Antibody mutations at an exposed hydrophobic loop of yeast phospholipase C

This site asks a binder to cover aromatic and aliphatic side chains while accommodating the backbone polar groups and acidic residues around them. It lies on the PI-PLC X-box domain of Saccharomyces cerevisiae 1-phosphatidylinositol 4,5-bisphosphate phosphodiesterase 1. None of these antibody Fv designs was made or assayed; all structures and outcomes were computed.

Target sequence: YSKPLNHYFIASSHNTYLLGKQIAETPSVEGYIQVLQQGCRCVEIDIWDGENGPVVCHGFLTSAIPLKTVIRVIKKYAFITSPYPLIISLEINCNKDNQKLASLIMREVLAEQLYFVGTRTDKLPSPRELKHKILLKSK

Starting Fv: VH: EVQLVQSGAEVKKPGASVKVSCKASGYISLDDVIHWVRQAPGQGLEWIGGILLKYGATIYRRKFQGRVTMTADTSTSTVYMELSSLRSEDTAVYYCARQYDYYFDYWGQGTLVTVSS VL: DVQVTQSPSSLSASVGDRVTITCRSSQSPLIVNGKSQLSWYLHKPGKAPQLLIYEASSRASGVPDRFSGSGSGTDFTLTISSLQPEDFATYYCMQVTKTSATFGQGTKVEIK

The two are predicted to dock like this:
Amino acid sequence: YSKPLNHYFIASSHNTYLLGKQIAETPSVEGYIQVLQQGCRCVEIDIWDGENGPVVCHGFLTSAIPLKTVIRVIKKYAFITSPYPLIISLEINCNKDNQKLASLIMREVLAEQLYFVGTRTDKLPSPRELKHKILLKSK
Amino acid sequence: EVQLVQSGAEVKKPGASVKVSCKASGYISLDDVIHWVRQAPGQGLEWIGGILLKYGATIYRRKFQGRVTMTADTSTSTVYMELSSLRSEDTAVYYCARQYDYYFDYWGQGTLVTVSS
Amino acid sequence: DVQVTQSPSSLSASVGDRVTITCRSSQSPLIVNGKSQLSWYLHKPGKAPQLLIYEASSRASGVPDRFSGSGSGTDFTLTISSLQPEDFATYYCMQVTKTSATFGQGTKVEIK
């Protein structure tokens, strides 16, 4: 039983500029590791259709990587330098079937760290209250 | 050294489809992207789209969306471009090209596709 | 849709001349590591296109020093400092976004 990705999206106007001043878009797994080790609190993921599920591409098909691989790396390094929340900014360029698979991947890999917005969309908890949480944002 | 070898010339009727192949050899990675570019007689170069060999991910120029399909056979390092519902305006030399970073460094020899009644 | 316009569409020149070709885009190309993703190609009839310049100003391997590229934003230039007999060809710029590549219409350089 899975919920659509938009049930996890935070409002872009409220907290992303407080938490995610540094948005990193990188062409590789190593790029995500590097920016997270440098203390970045917002990363950008562009999701595209692949033949066997969603992939992350960094523009013009460069460095395409299975989405699951990218999310695993982000989870592993999200809180190495900071306990404060990490924002994943998503650009959705895939079909509805792959959007469902992406939602499943986010839930399975991020698990208890994935912040669920629920019915409260007008105000997020403080950064201290969101320690060790990963928030999704639509671009 | 990378080589891209394309299939031979094709003559087709309007309304038919054509499938052109591009086989890559040498030091090519499954992480590489192959693009297709065409040139109609008396015209400039026109980008059609590209495909990543490893995952079959594609981008198509909007003009060709719905008429073009690109596929890859990773076991033979071969990509295919199929263009359907051919018109006389599709008469062109079709090139495949390898993407390195964000530019095309190696090109196939070209495949002439002629669409005539 | 991205529009890419080269100027001039054609020109006549003599060996030894300095040739300048401009490429203007309706939007900026992708920028990666501070470099505009715009490239220049040489194309002769019956042959495959050949890369000359990448990242706006970087010369591809084996390309003579007389070829140089410059520009930023939406305006880019290819310069041939002293035209040689083998340089008579059609030249194309290509600009790249996250989802597309767009060639200019081409500039034909002919012998005067």
């Amino acid at each position: 039983y899975s919920k659509p990705l938009n049930h996890y999206f935070i409002a872009s106007s409220h907290n992303t500029y407080l938490l995610g001043k540094q948005i990193a878009e990188t062409p590789s797994v190593e790029g995500y590791i590097q920016v997270l080790q440098q203390g970045c609190r917002c990363v950008e993921i562009d999701i595209w259709d692949g033949e066997n599920g969603p992939v992350v591409c960094h523009g013009f098909l460069t460095s395409a990587i299975p989405l699951k691989t990218v999310i695993r790396v982000i989870k592993k390094y999200a809180f190495i330098t900071s306990p404060y929340p990490l924002i994943i900014s998503l650009e959705i360029n895939c079909n509805k079937d792959n959007q469902k698979l992406a939602s499943l991947i986010m839930r399975e890999v991020l698990a208890e760290q994935l912040y669920f917005v629920g019915t409260r969309t007008d105000k997020l908890p403080s950064p201290r209250e969101l320690k060790h949480k990963i928030l999704l944002k639509s671009k | 050294e990378v080589q891209l070898v394309q299939s031979g010339a094709e003559v087709k009727k309007p309304g038919a489809s054509v499938k052109v192949s591009c086989k890559a050899s040498g030091y090519i990675s499954l992480d590489d992207v192959i693009h297709w570019v065409r040139q109609a007689p008396g015209q400039g170069l026109e980008w059609i789209g590209g495909i990543l060999l490893k995952y079959g991910a594609t981008i198509y120029r909007r003009k060709f969306q719905g008429r073009v399909t690109m596929t890859a056979d990773t076991s033979t390092s071969t990509v295919y471009m199929e263009l359907s519902s051919l018109r006389s305006e599709d008469t062109a030399v079709y090139y495949c090209a390898r993407q390195y970073d964000y530019y095309f460094d190696y090109w196939g020899q070209g495949t002439l596709v002629t669409v005539s009644s | 849709d991205v529009q890419v316009t080269q100027s001039p569409s054609s020109l006549s020149a003599s060996v030894g001349d300095r040739v300048t070709i401009t490429c203007r885009s309706s939007q900026s190309p992708l920028i990666v590591n501070g470099k505009s993703q715009l490239s220049w190609y040489l194309h002769k009839p019956g042959k495959a296109p050949q890369l000359l310049i990448y990242e706006a100003s970087s010369r591809a391997s084996g390309v003579p020093d007389r070829f140089s590229g410059s520009g930023s934003g939406t305006d880019f230039t290819l310069t041939i400092s002293s035209l040689q007999p083998e340089d008579f060809a059609t030249y194309y710029c290509m600009q790249v976004t996250k989802t597309s590549a767009t060639f200019g219409q081409g500039t034909k350089v002919e012998i005067k």

Numbering is sequential along each chain. Initially, target Phe60 was surrounded by both antibody chains, while heavy-chain CDR-H2 lay across target Trp48, Val55, Leu61, Ala64 and Pro66. Each mutant was built on and compared with the best design so far, and its mutations were carried forward only where stated.

1. Light-chain Ile31Gln + Ser36Asn + Thr97Asp ranked worse. The original CDR-L1 residues at 31 and 36 had no persistent target contact, and Thr97 in CDR-L3 only grazed target Phe60. The mutant could not be placed reliably, leaving the loss unexplained.

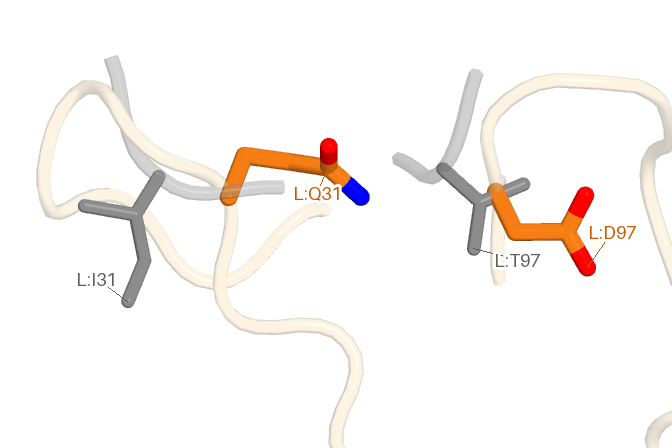
Light-chain Thr97Asp and Ile31Gln, with old side chains gray and new ones orange; target residues, blue in other close-ups, are too distant to appear. In every panel, a dashed line is a polar contact in that particular model; the text goes by what most predictions agree on, which may be fewer bonds.

2. Heavy-chain Val33Ser + light-chain Pro29Thr + Ile31Gln was predicted to be advantageous and was carried forward. In CDR-H1, Val33 had packed against target Leu61; serine instead hydrogen-bonded to that residue's backbone. Heavy-chain Leu52 gained packing on target Ser63, while heavy-chain Tyr102 lost its hydrogen bond to target Thr62. Neither light-chain position engaged the target, making the serine hydroxyl a plausible, though not isolated, cause.

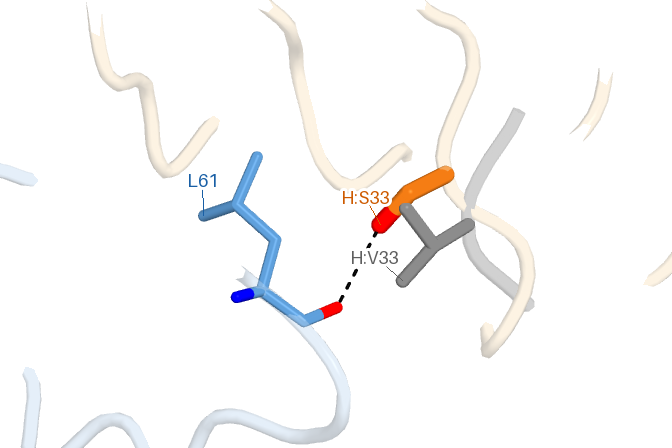
Heavy-chain Val33Ser beside target Leu61.

3. Heavy-chain Thr58Val + light-chain Thr99Val + Ser100Ile gave a predicted loss. Heavy-chain Val58 packed on target Asp49 and hydrogen-bonded to it through the backbone. However, light-chain residue 99 moved from target Trp48 to His58, and Ile100 remained peripheral. Target Phe60 lost its packing with heavy-chain Ile59 and its backbone hydrogen bond with light-chain Lys98, which may have outweighed the new contacts.

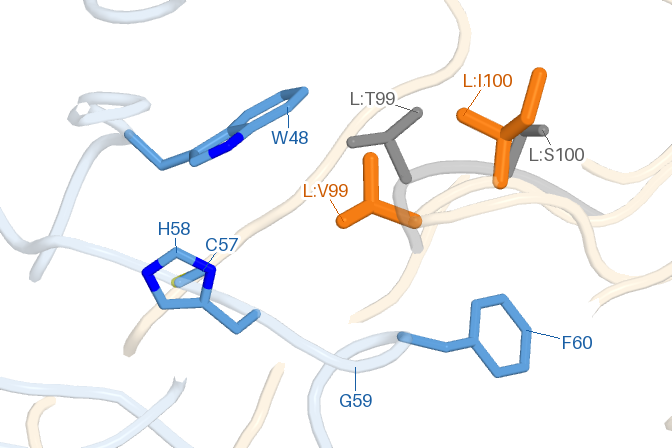
Light-chain Thr99Val and Ser100Ile near target Trp48, His58 and Phe60, with the old binder overlaid on the new pose.

4. Heavy-chain Tyr55Phe + light-chain Val32Ser + Thr97Asp ranked about the same. Without its hydroxyl, the CDR-H2 ring still covered target Val55, Ala64 and Pro66, and also reached Ile65. Its backbone hydrogen bond to target Glu51 persisted. Light-chain Ser32 made no lasting contact, and Asp97 only brushed target Phe60.

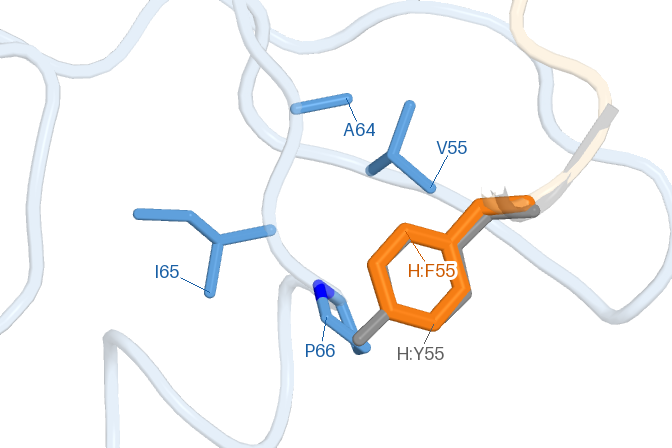
Heavy-chain Tyr55Phe against target Val55, Ala64, Ile65 and Pro66.

5. Heavy-chain Thr58Glu + Asp101Gln was expected to hurt. Both positions had been peripheral, Thr58 near target Trp48, Asp49 and Leu61, and Asp101 near target Thr62. A new carboxylate might have been repelled by target Asp49, but no dependable pose emerged to support this.

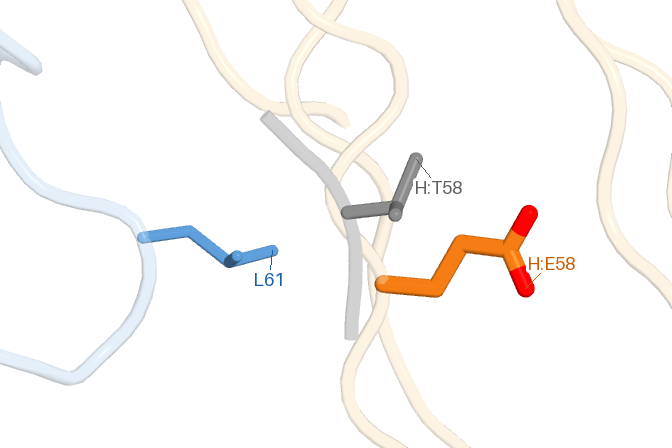
Heavy-chain Thr58Glu near target Leu61.

6. Heavy-chain Tyr55Phe + light-chain Val32Ser ranked slightly better, and both mutations were kept. Phe55 retained the backbone bond to target Glu51 and packing on Ala64 and Pro66, while Ser32 stayed off the interface. Light-chain Lys98 traded contacts with target Gly59 and Phe60 for a salt bridge to Glu91. That also happened in mutant 4, so the contacts did not clearly explain this small gain.

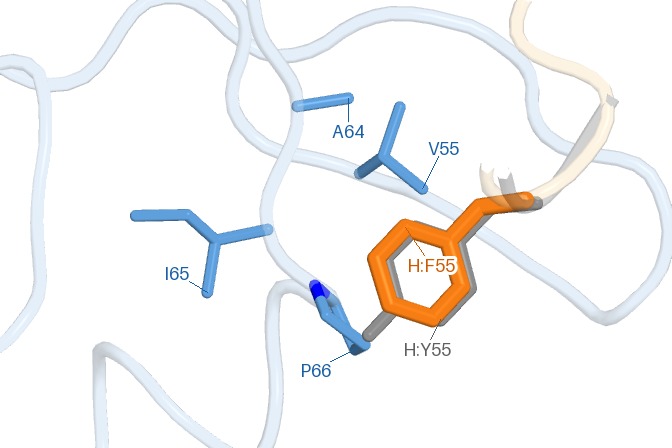
Heavy-chain Tyr55Phe beside target Val55, Ala64, Ile65 and Pro66.

7. Heavy-chain Asp31Ser + Phe55Tyr + Asp101Gly was predicted to be tolerated, with no net change. Tyrosine made the same contacts as phenylalanine. Positions 31 in CDR-H1 and 101 in CDR-H3 only skimmed target Thr62 before and after, suggesting that neither carboxylate contributed much.

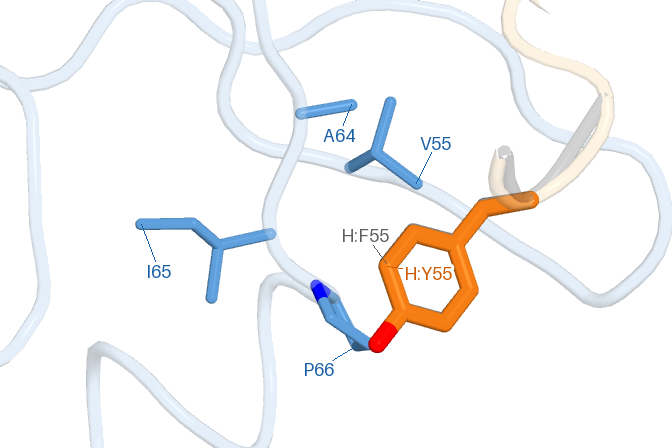
Heavy-chain Phe55Tyr against target Val55, Ala64, Ile65 and Pro66.

8. Heavy-chain Ser33Val + Lys54Leu + Phe55Tyr produced a large predicted loss and no trustworthy pose. Valine removed the hydroxyl available to the backbone of target Leu61, whereas Lys54 had hardly contacted target Ala64. Since tyrosine at 55 had been tolerated, the loss of serine was a likely contributor, although Leu54 could not be excluded.

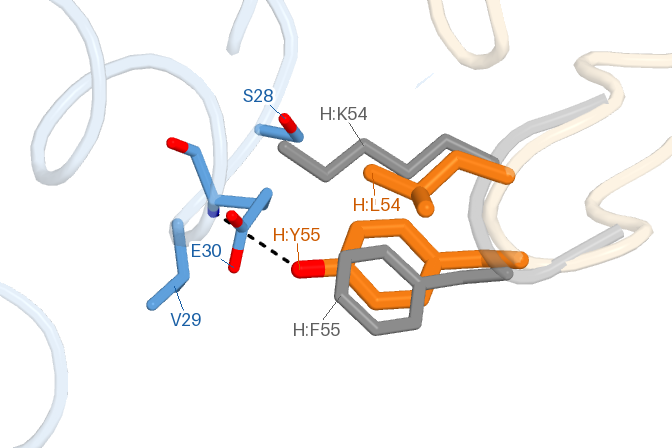
Heavy-chain Phe55Tyr and Lys54Leu with target Ser28, Val29 and Glu30, the old binder overlaid on the new pose.

9. Heavy-chain Phe55Tyr + light-chain Lys35Ile left the ranking essentially unchanged. Residue 55 kept its contacts with target Glu51, Ala64 and Pro66, and CDR-L1 position 35 engaged nothing consistently. The salt bridge from light-chain Lys98 to target Glu91 disappeared, suggesting that it was dispensable.

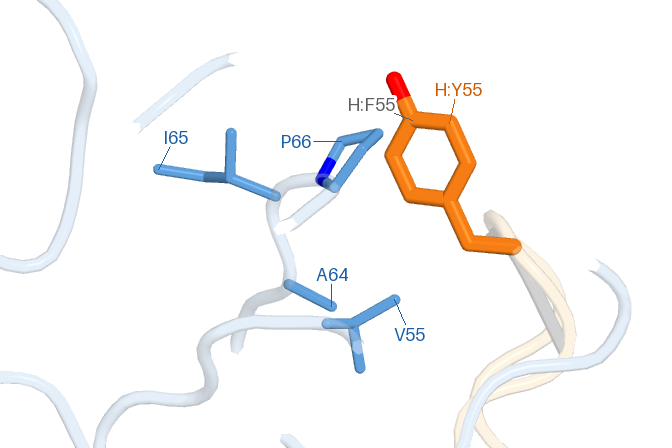
Heavy-chain Phe55Tyr alongside target Val55, Ala64, Ile65 and Pro66.

10. Heavy-chain Leu53Met + Ala57Val + light-chain Thr97Asp was predicted to stabilize the complex substantially and became the best design so far. In CDR-H2, Ala57 had made only glancing contacts; valine, with its added methyl groups, packed on target Trp48 and Leu61. Light-chain Lys98 regained its backbone bond to target Phe60 but lost a salt bridge to Asp46. Met53 had no stable contact and Asp97 stayed marginal, so better hydrophobic filling at 57 seemed the likeliest explanation.

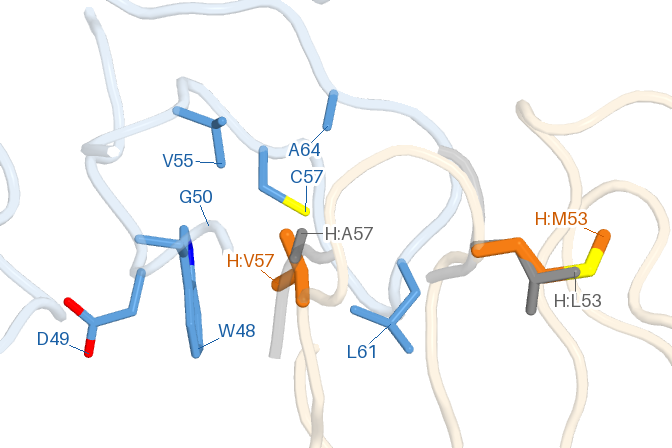
Heavy-chain Ala57Val and Leu53Met, with target residues including Trp48, Val55, Cys57 and Leu61.

11. Heavy-chain Phe55Tyr + Val57Ala ranked far worse. Tyrosine preserved the contacts at 55, but alanine no longer packed against target Trp48 and Leu61, and heavy-chain Leu52 also lost its hold on Leu61. New hydrogen bonds elsewhere did not compensate. Because Phe55Tyr had appeared nearly neutral in mutants 7 and 9, this reversal pointed strongly to the importance of Val57.

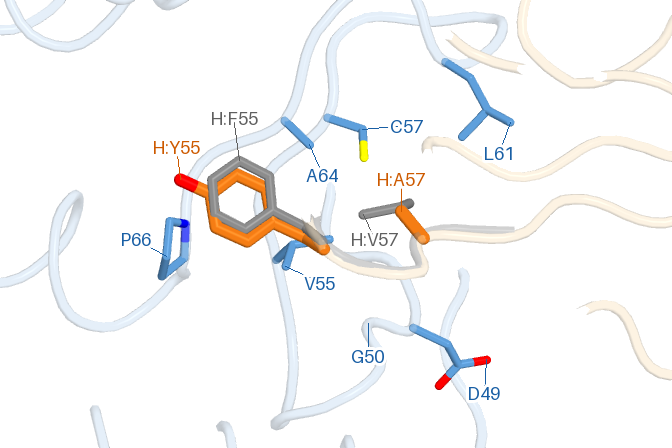
Heavy-chain Phe55Tyr and Val57Ala near target Val55, Leu61, Ala64 and Pro66, with the old binder overlaid on the new pose.

12. Heavy-chain Tyr102Leu + light-chain Val96Ser + Asp97Tyr was predicted to be damaging. In CDR-H3, Tyr102 had spanned target Phe60 and Thr62, whereas leucine reached only Phe60. Light-chain Ser96 still met that ring, and Tyr97 scarcely did. Reduced coverage and a polar group beside the target's phenyl ring may both have been costly, despite added salt bridges from light-chain Lys98.

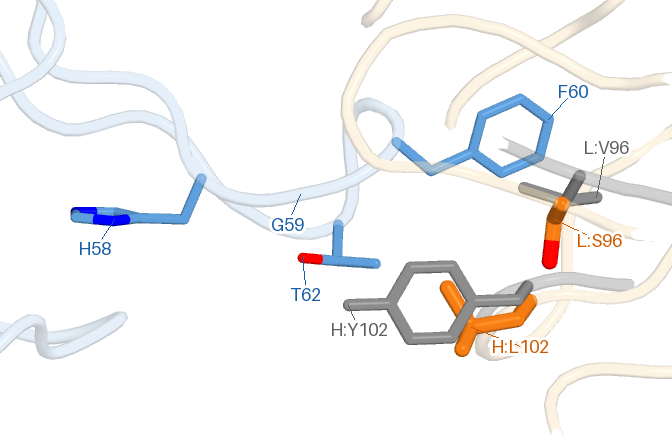
Heavy-chain Tyr102Leu and light-chain Val96Ser around target His58, Gly59, Phe60 and Thr62.

13. Heavy-chain Tyr102Val + light-chain Val96Ile was expected to hurt considerably. Valine at 102 lost target Phe60 and only brushed Thr62. Light-chain Ile96 stayed against Phe60, but heavy-chain Gln99 stopped packing there. Together with the leucine result, this suggested that shortening residue 102 progressively opened the pocket, although crowding by isoleucine was also possible.

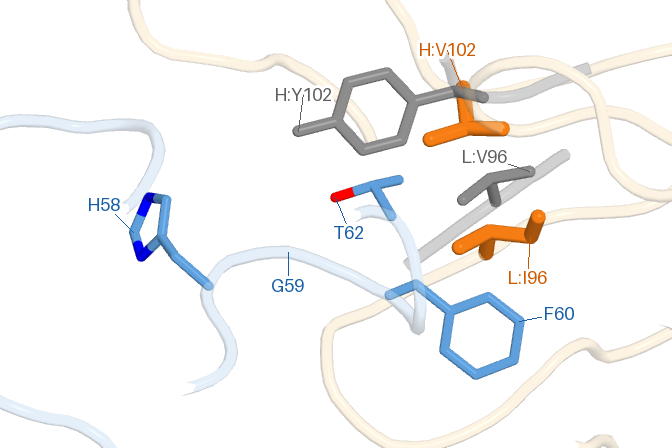
Heavy-chain Tyr102Val and light-chain Val96Ile around target His58, Gly59, Phe60 and Thr62.

14. Heavy-chain Phe55Met + Ile59Met + Asp101Thr was predicted to destabilize the complex. Met55 kept the backbone bond but lost target Val55, Met59 retained isoleucine's partners, and Thr101 remained peripheral. Heavy-chain Ser33 and Leu52 ceased packing on target Leu61, as did heavy-chain Gln99 on target Phe60. Flexible methionines may have supported this surface less well than a ring and a branched side chain.

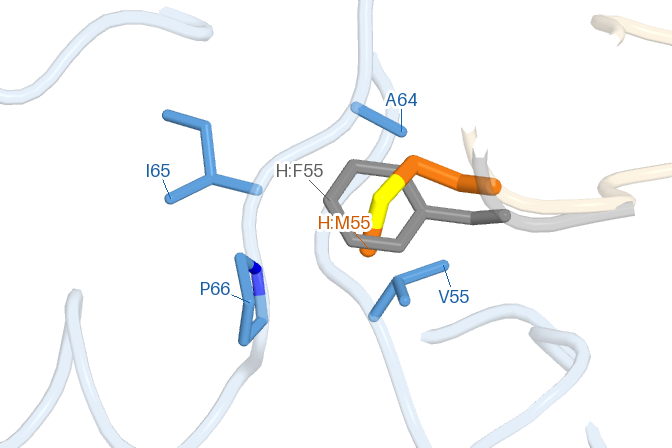
Heavy-chain Phe55Met against target Val55, Ala64, Ile65 and Pro66.

15. Heavy-chain Ser33Ile + Ile59Tyr + light-chain Val96Ile ranked far worse, and its placement was uncertain. Ser33 had hydrogen-bonded to target Leu61, Ile59 had nestled among target Trp48, Phe60 and Leu61, and Val96 had bordered Phe60. Every replacement was larger and the serine hydroxyl was gone, so crowding and a lost hydrogen bond were both plausible.

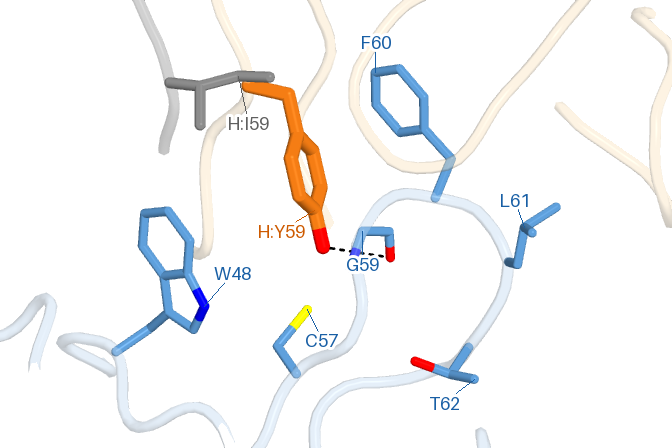
Heavy-chain Ile59Tyr among target residues including Trp48, Phe60 and Leu61.

16. Heavy-chain Ile51Phe + Gln99Trp + light-chain Val96Met brought a large predicted loss. In CDR-H3, tryptophan kept glutamine's packing and hydrogen bond to target Phe60 and also reached Thr62, but heavy-chain Tyr102 lost its packing on both. The bulky indole may have displaced its neighbour. Phe51 remained at the fringe of target Leu61 and Met96 still contacted Phe60; their effects could not be separated.

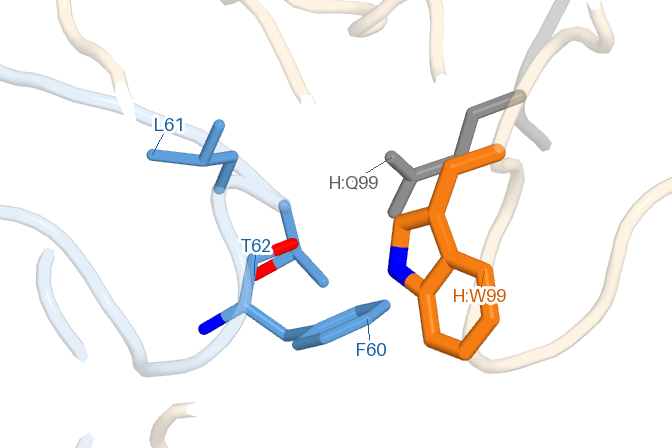
Heavy-chain Gln99Trp beside target Phe60, Leu61 and Thr62.

The best design overall was mutant 10, carrying heavy-chain Val33Ser + Leu53Met + Tyr55Phe + Ala57Val and light-chain Pro29Thr + Ile31Gln + Val32Ser + Thr97Asp. It ranked far better than the start, with moderate confidence in its predicted interface.

Final Fv: VH: EVQLVQSGAEVKKPGASVKVSCKASGYISLDDSIHWVRQAPGQGLEWIGGILMKFGVTIYRRKFQGRVTMTADTSTSTVYMELSSLRSEDTAVYYCARQYDYYFDYWGQGTLVTVSS VL: DVQVTQSPSSLSASVGDRVTITCRSSQSTLQSNGKSQLSWYLHKPGKAPQLLIYEASSRASGVPDRFSGSGSGTDFTLTISSLQPEDFATYYCMQVDKTSATFGQGTKVEIK

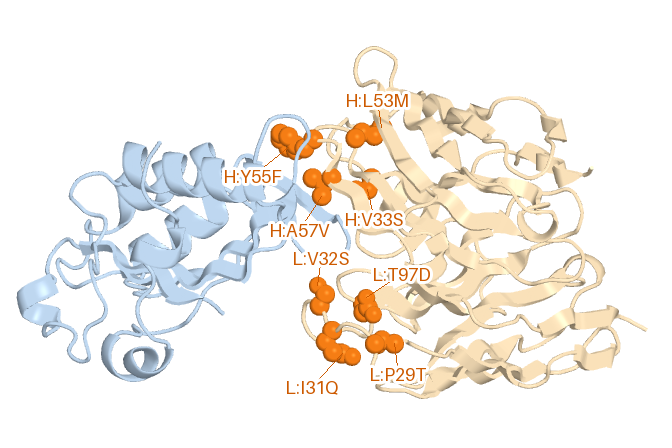
The final complex, with the target pale blue, the binder pale orange and side chains differing from the start as orange spheres.

The predictions favored a close fit around target Trp48, Phe60 and Leu61. The strongest case was for a compact, branched hydrophobe at heavy-chain 57, where valine reached surfaces that alanine could not fill. With less direct support, they favored a small hydrogen-bonding serine at heavy-chain 33, isoleucine at 59, and either phenylalanine or tyrosine at 55, over target Ala64 and Pro66. The preferred pocket for target Phe60 retained heavy-chain His35, Gln99, Phe104 and aromatic Tyr102, plus small light-chain Val96 and Ala101. Heavy-chain Gln99 and light-chain Lys98 hydrogen-bonded to the backbone of Phe60.

The changes to avoid, as inferred from combined mutations, were shrinking heavy-chain 57 or 102 and adding bulk at heavy-chain 33, 59 or 99 or light-chain 96. Extra salt bridges at the rim did not rescue mutants whose modelled hydrophobic packing had loosened.